The starting design was a nanobody (VHH) set against a YrdC-like domain-containing protein from Porphyromonadaceae.

Target sequence: MIIKIYPDNPNRRELERAVSALRDGKVIIYPTEVGYAYGCDALQNRSVERICELKGVDPRRKNLSIMCSDMSMAAEYCRIDNEAFRYMKDNHMQKYTFVLPAGSSLPKVFKNRKQVGIRLALHPLTRLLAESLGSPLLTGSLPLDPETPEYASDPELIEERYGLTVEMVLDGGIIPFEQTTVVDCTVSPYTILREGGSKP

Starting nanobody: QLQLVESGGGLVQAGGSMRLSCAASGSVSGYLMGWHRQAPGKQRELVAAIDDDGTSYDDSVKGRFTISRDNTKNTVYLQMNSLKVEDTAVYYCAREAEPWSDYYYWGQGTQVTVSS

The two are predicted to dock like this:
């Protein structure tokens, strides 16, 4: 199923369908600033494990990232000291994943992790989803085939290929695939662990 | 491109032991490494994982399998003891492509067959 939600004037019924699916522990595909991703309510262990199954990764060892609507939501799930706060505030418009010390309020699928990846939602539909849900979204990259990169960018093609494996695909337009820059904010001075961009 | 080459598979009787090796063309230190397996008609499943902070195991192999690595040889091992018929599968080595990446490099796999 594909659903279009216009973040400037959202259809309430369609938004409520998406939020209800997330609250029910369903997996969706949703737009981000760097293409489309698998998503779920990050506070639901079974849903996080389901995304890890779809991706073939161990939820106990895999570094996990959460999509937050803003700094206030992020601060509930990680430790943000004064240095990290200023850095994130100065760089909130960058396509960054900020690696921060994990907070204690994350569910048990996160319990063996010292760190969590934090993304501050730049795509308006993504921000609206996280705000309406009241919880961060887990973010997991779709499979990438270098010969068909449009299957991570184009919501109609994504629904065609992956639509049977998820509850819904949220149509936020065509968004070219790229990766975030990953910054280690756990030790000063901060360092770049991974350079972002449109790499395959 | 990172290359991963598994070796050490073969035929073994139930209750026996086997050691798999995975030679990497690049660093294993600093990365999440894993052994996965795929039995006929089943999805690939994670068996064991190792990074700089420690190890983890699927419940079905805990206590019987041990993952280890040699960072100077860029090699990851899976010691498999007390093998059961249900451990029969193709075993794959994997490394995360980059730090915090959702993507992995995969080896070609090595067959392990456990006979009763």

Every structure and binding outcome here was computed rather than measured. Residues are numbered sequentially along each chain, not by an antibody scheme.

In the binder's CDR3, W100 lay against target N63, V99, Q115 to G117 and V182. Binder D102 formed a salt bridge with target K62, and binder Y103 rested on target S141, P143, L144 and F177. From CDR1 and CDR2, binder L32, A49, D51 and S56 gathered around target R61.

For the variant with D to W at position 102, predicted affinity rose relative to the starting design. The aspartate's salt bridge to target K62 and hydrogen bonds to S141 were lost, but the tryptophan reached target I51, C52, V57 and L64, lay along K55, K62, G140 and S141, and hydrogen-bonded to the T139 backbone. Filling this partly hydrophobic pocket probably outweighed the lost charge pair. Binder P99 also gained contacts with target L193 and R194. This variant became the baseline.

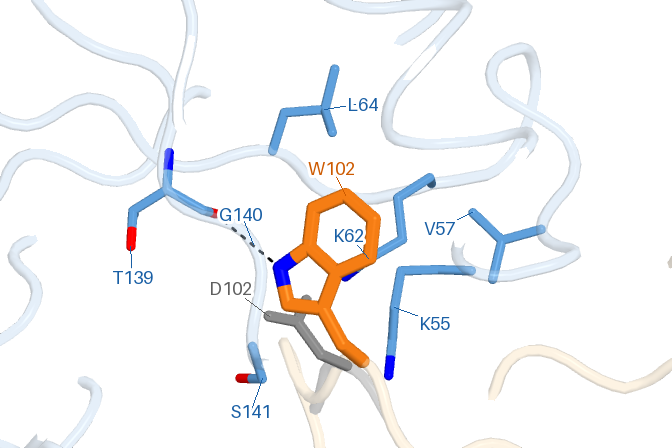
D to W at position 102, with the old side chain gray, the new one orange, and target residues including V57, K62, L64 and T139 blue. Dashes in these pictures mark polar contacts in a single prediction; only those that persist from model to model count as bonds in the text.

Predicted binding after W to D at position 102 and Y to Q at position 103 deteriorated. The aspartate recovered its polar contacts but gave up the hydrophobic ones. The glutamine still touched target P143, L144 and F177 and hydrogen-bonded to the backbone of L142 and L144. Losing the tryptophan could explain the decline, so the glutamine's own effect remained unknown.

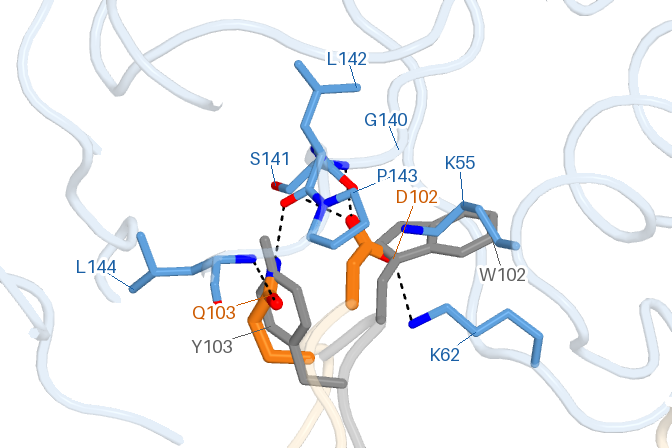
W to D at position 102 and Y to Q at position 103, with target K62 and S141 to L144.

With D to Y at position 53, P to E at position 99 and W to Y at position 102 in the binder, predicted affinity fell sharply. The variant could not be placed reliably on the target. In the baseline, these positions had supplied a salt bridge to target R113, contacts with L193 and R194, and the pocket-filling tryptophan. Disturbing any of them may have contributed.

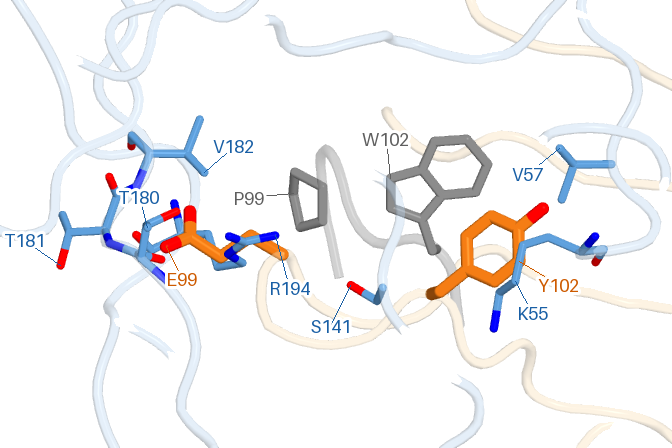
W to Y at position 102 and P to E at position 99, laid onto the baseline pose near target K55, V57, V182 and R194.

The variant with G to I at position 54, Y to P at position 57 and Y to F at position 103 had lower predicted affinity than the baseline. The phenylalanine kept most of the ring's packing but, lacking a hydroxyl, lost the hydrogen bond to the target L142 backbone. Proline, which has no amide hydrogen, lost the backbone bond to target R60, while the isoleucine only grazed target R61, as glycine had. Either missing bond could have mattered.

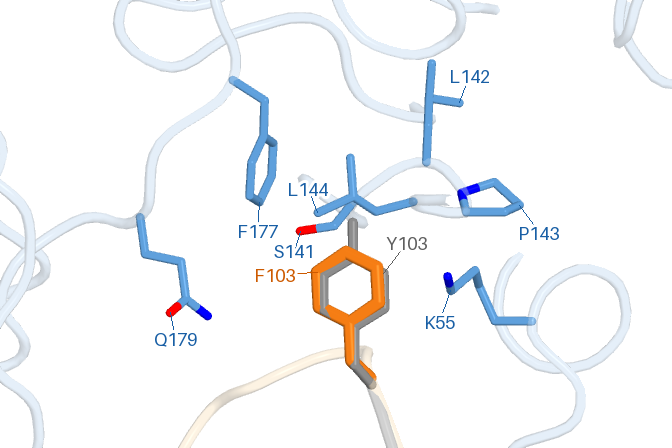
Y to F at position 103, with target S141 to L144 and F177.

For the variant with Y to V at position 103, modelled affinity fell relative to the baseline. The tyrosine had covered target S141 to L144 and F177 and bonded to the L142 backbone, whereas valine reached only L144. This lone mutation suggested that a small hydrophobic group is not enough here, and that the site rewards reach and a hydrogen-bonding tip.

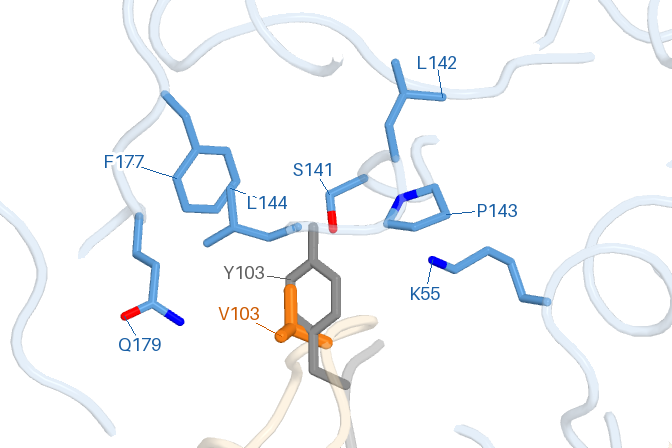
Y to V at position 103, with target L142, P143, L144 and F177.

Computed binding after A to T at position 49 weakened. The alanine in CDR2 had sat against target R61, but the threonine only brushed R61 and D58. Binder W102 also lost its packing against target T139. A branched, polar side chain may fit less easily beside the arginine than a methyl group does.

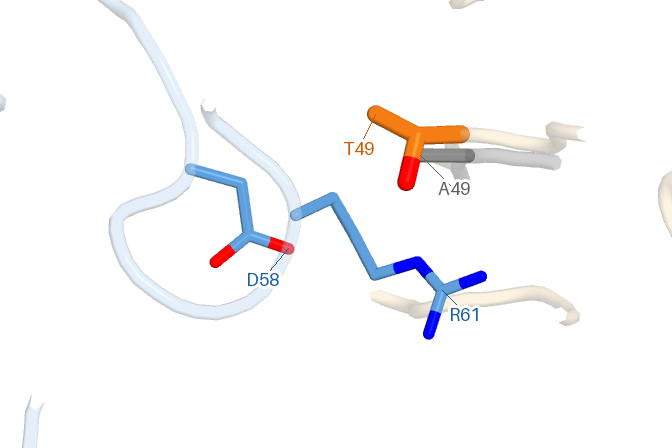
A to T at position 49, with target D58 and R61.

When L to F at position 32 was put into the binder, predicted affinity dropped. The leucine in CDR1 had pressed against target R61, which the larger ring hardly met. Hydrogen bonds from binder S56 to target D58 and from binder Y57 to target R60 also disappeared, suggesting that the rigid ring unsettled the neighbouring CDR2 contacts.

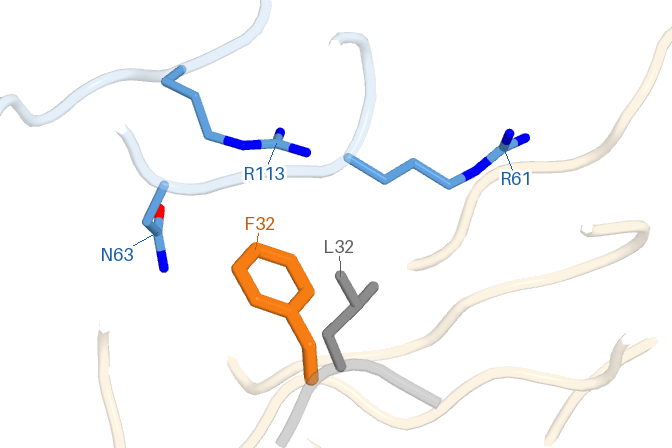
L to F at position 32, with target R61, N63 and R113.

The variant with E to T at position 98 and W to D at position 102 had far lower computed affinity than the baseline. The threonine still touched target R194 but could not keep the glutamate's salt bridge to target K199, and the aspartate again left the hydrophobic pocket unfilled. Binder P99 lost its hold on target L193 and R194, and binder D53 its bridge to target R113. These losses probably compounded one another.

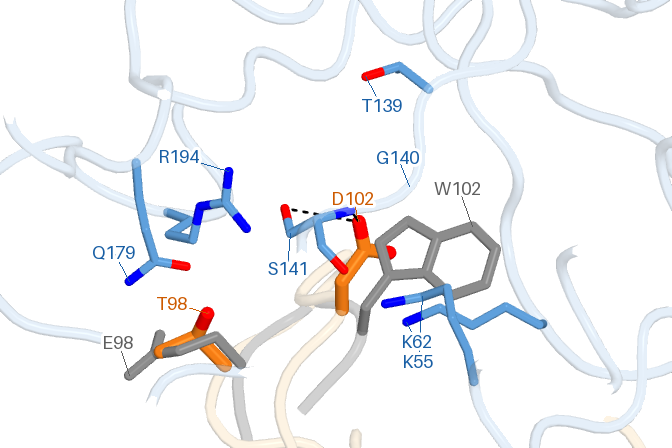
W to D at position 102 and E to T at position 98, with target K62, S141 and R194.

For the variant with G to E at position 54 and Y to D at position 57, predicted affinity declined relative to the baseline. The glutamate gained a salt bridge with target R61, and the aspartate kept the backbone bond to target R60. Binder D53, however, lost its bridge to target R113. Crowding acids into CDR2 may merely have traded one pairing for another, and the contacts did not clearly explain the decline.

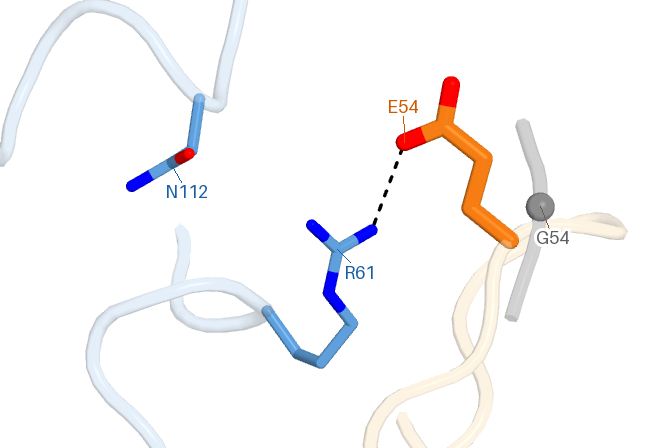
G to E at position 54, with target R61 and N112.

Modelled binding after L to Y at position 32, P to I at position 99 and W to D at position 100 deteriorated greatly. No dependable pose emerged. The tryptophan had covered a broad, uncharged surface including target V99, V116 and V182, which a small acid would probably suit poorly. Its cost could not be separated from those of the other mutations.

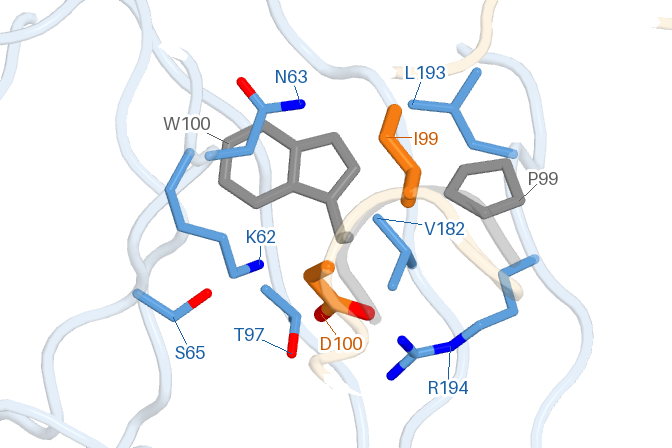
W to D at position 100 and P to I at position 99, laid onto the baseline pose near target N63, V182, L193 and R194.

With W to F at position 100, W to D at position 102 and Y to P at position 103 in the binder, expected affinity fell steeply. The binding arrangement became too uncertain to read new contacts. The aromatic side chains that had made the broadest contacts were shrunk or removed together, and proline may also have bent CDR3.

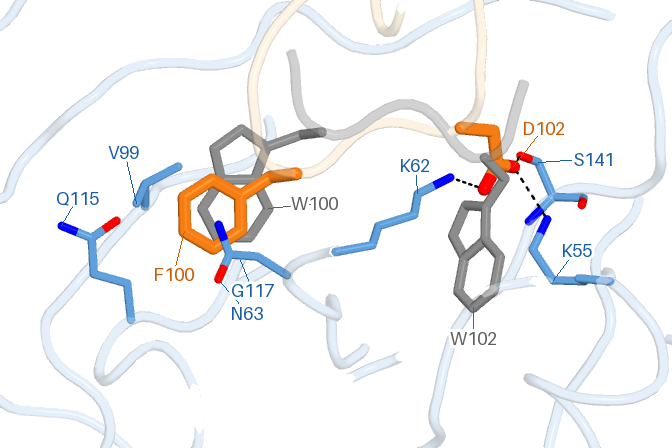
W to F at position 100 and W to D at position 102, with target K62, N63, V99 and S141.

The variant with E to D at position 98 and Y to H at position 104 had higher predicted affinity than the baseline. The shorter acid formed its salt bridge with target R194 instead of K199, while the histidine only skimmed target V57, where the tyrosine had rested. Binder S56 gained a hydrogen bond to target R61, binder P99 moved its backbone bond from target R194 to N63, and binder Y57 lost its bond to target R60. Neither mutation could be credited alone, and both entered the new baseline.

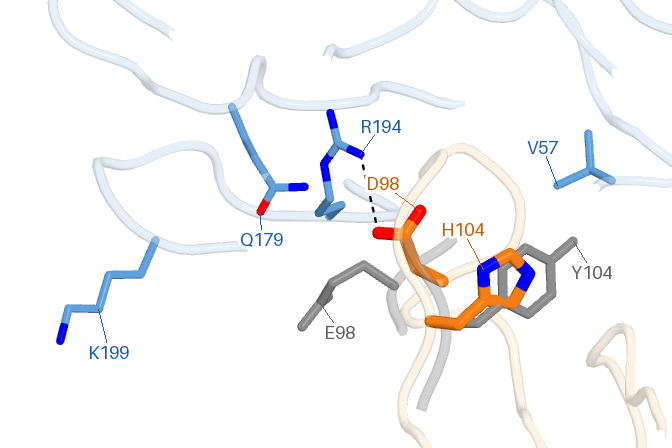
E to D at position 98 and Y to H at position 104, with target V57, R194 and K199.

For the variant with S to Y at position 56, P to H at position 99 and W to I at position 100, computed affinity fell far below the baseline. The complex could not be modelled with confidence. The serine had hydrogen-bonded to target D58 and R61, and the proline's backbone to target N63. Bulkier replacements may have disrupted these bonds, and isoleucine probably could not cover the surface that the flat tryptophan had.

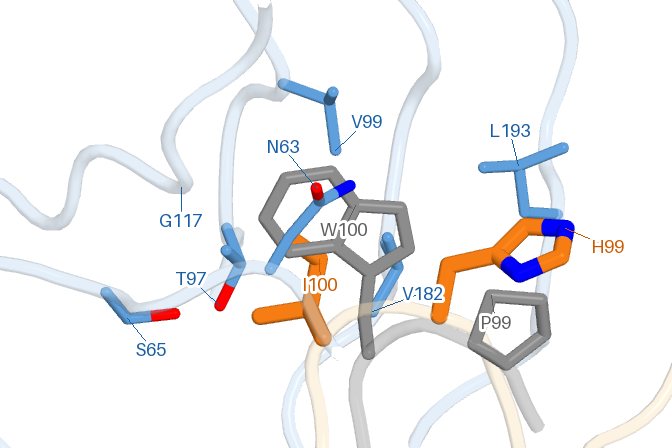
W to I at position 100 and P to H at position 99, with target N63, V99, G117 and V182.

Predicted binding after D to N at position 51, A to E at position 97 and D to E at position 98 improved. The asparagine exchanged salt bridges with target R61 and R113 for a hydrogen bond and packing with R61. Binder E97 formed a salt bridge to target K199, where alanine had made no lasting contact, and binder E98 kept the bridge to target R194. Engaging both basic residues at once plausibly helped, although no variant isolated that effect. All three mutations were carried into the baseline.

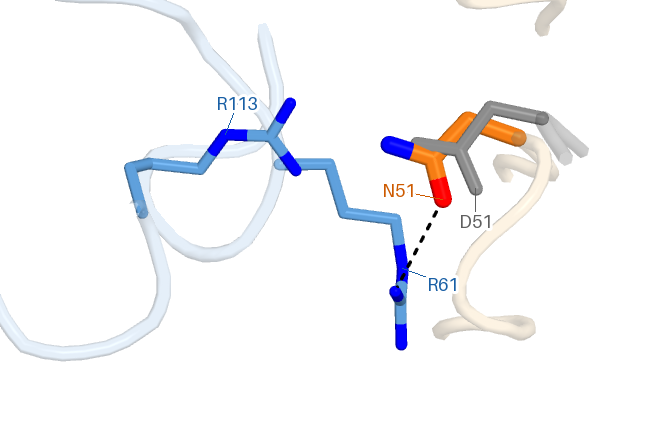
D to N at position 51, with target R61 and R113.

When N to S at position 51, W to D at position 102 and Y to P at position 103 were put into the binder, predicted affinity plunged. No trustworthy placement was found. The mutations removed the amide bonded to target R61, the pocket-filling tryptophan and the ring over target P143 and F177. Earlier single mutations made positions 102 and 103 the likelier causes.

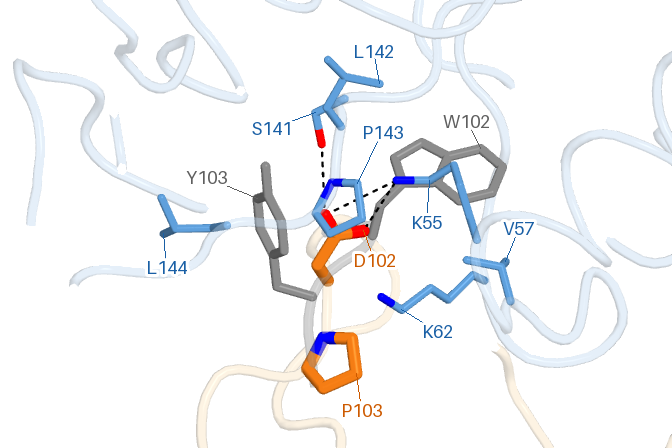
W to D at position 102 and Y to P at position 103, with target V57, K62 and S141 to L144.

The best design overall carried D to N at position 51, A to E at position 97, D to W at position 102 and Y to H at position 104, with position 98 back at its original glutamate. It was predicted to bind far better than the starting design, through a confidently modelled interface.

Final nanobody: QLQLVESGGGLVQAGGSMRLSCAASGSVSGYLMGWHRQAPGKQRELVAAINDDGTSYDDSVKGRFTISRDNTKNTVYLQMNSLKVEDTAVYYCAREEEPWSWYHYWGQGTQVTVSS

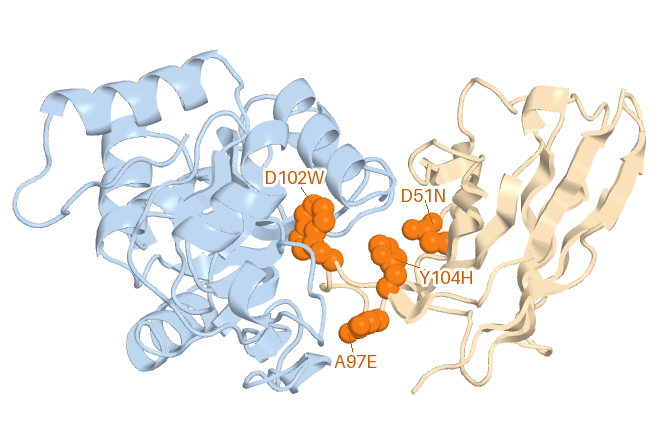
The whole final complex, with the target pale blue, the binder pale orange, and side chains that differ from the start as orange spheres.

The predictions favored an interface carried by aromatic side chains in CDR3. Binder position 102 did best with tryptophan in the pocket lined by target I51, C52, V57 and L64, and binder position 103 with tyrosine reaching the target L142 backbone. Both preferences were supported by single mutations. Binder W100, over target V99 and V182, and binder P99 also looked worth keeping, though they were only changed in combination. So did acids at binder positions 97 and 98, facing target K199 and R194.

Around target R61, the predictions favored modest side chains on the binder: leucine at 32, alanine at 49, and hydrogen-bonding asparagine and serine at 51 and 56. They argued against adding bulk there, against assuming that more acids in CDR2 would help, and above all against replacing the aromatics at binder positions 100, 102 and 103 with small or charged residues.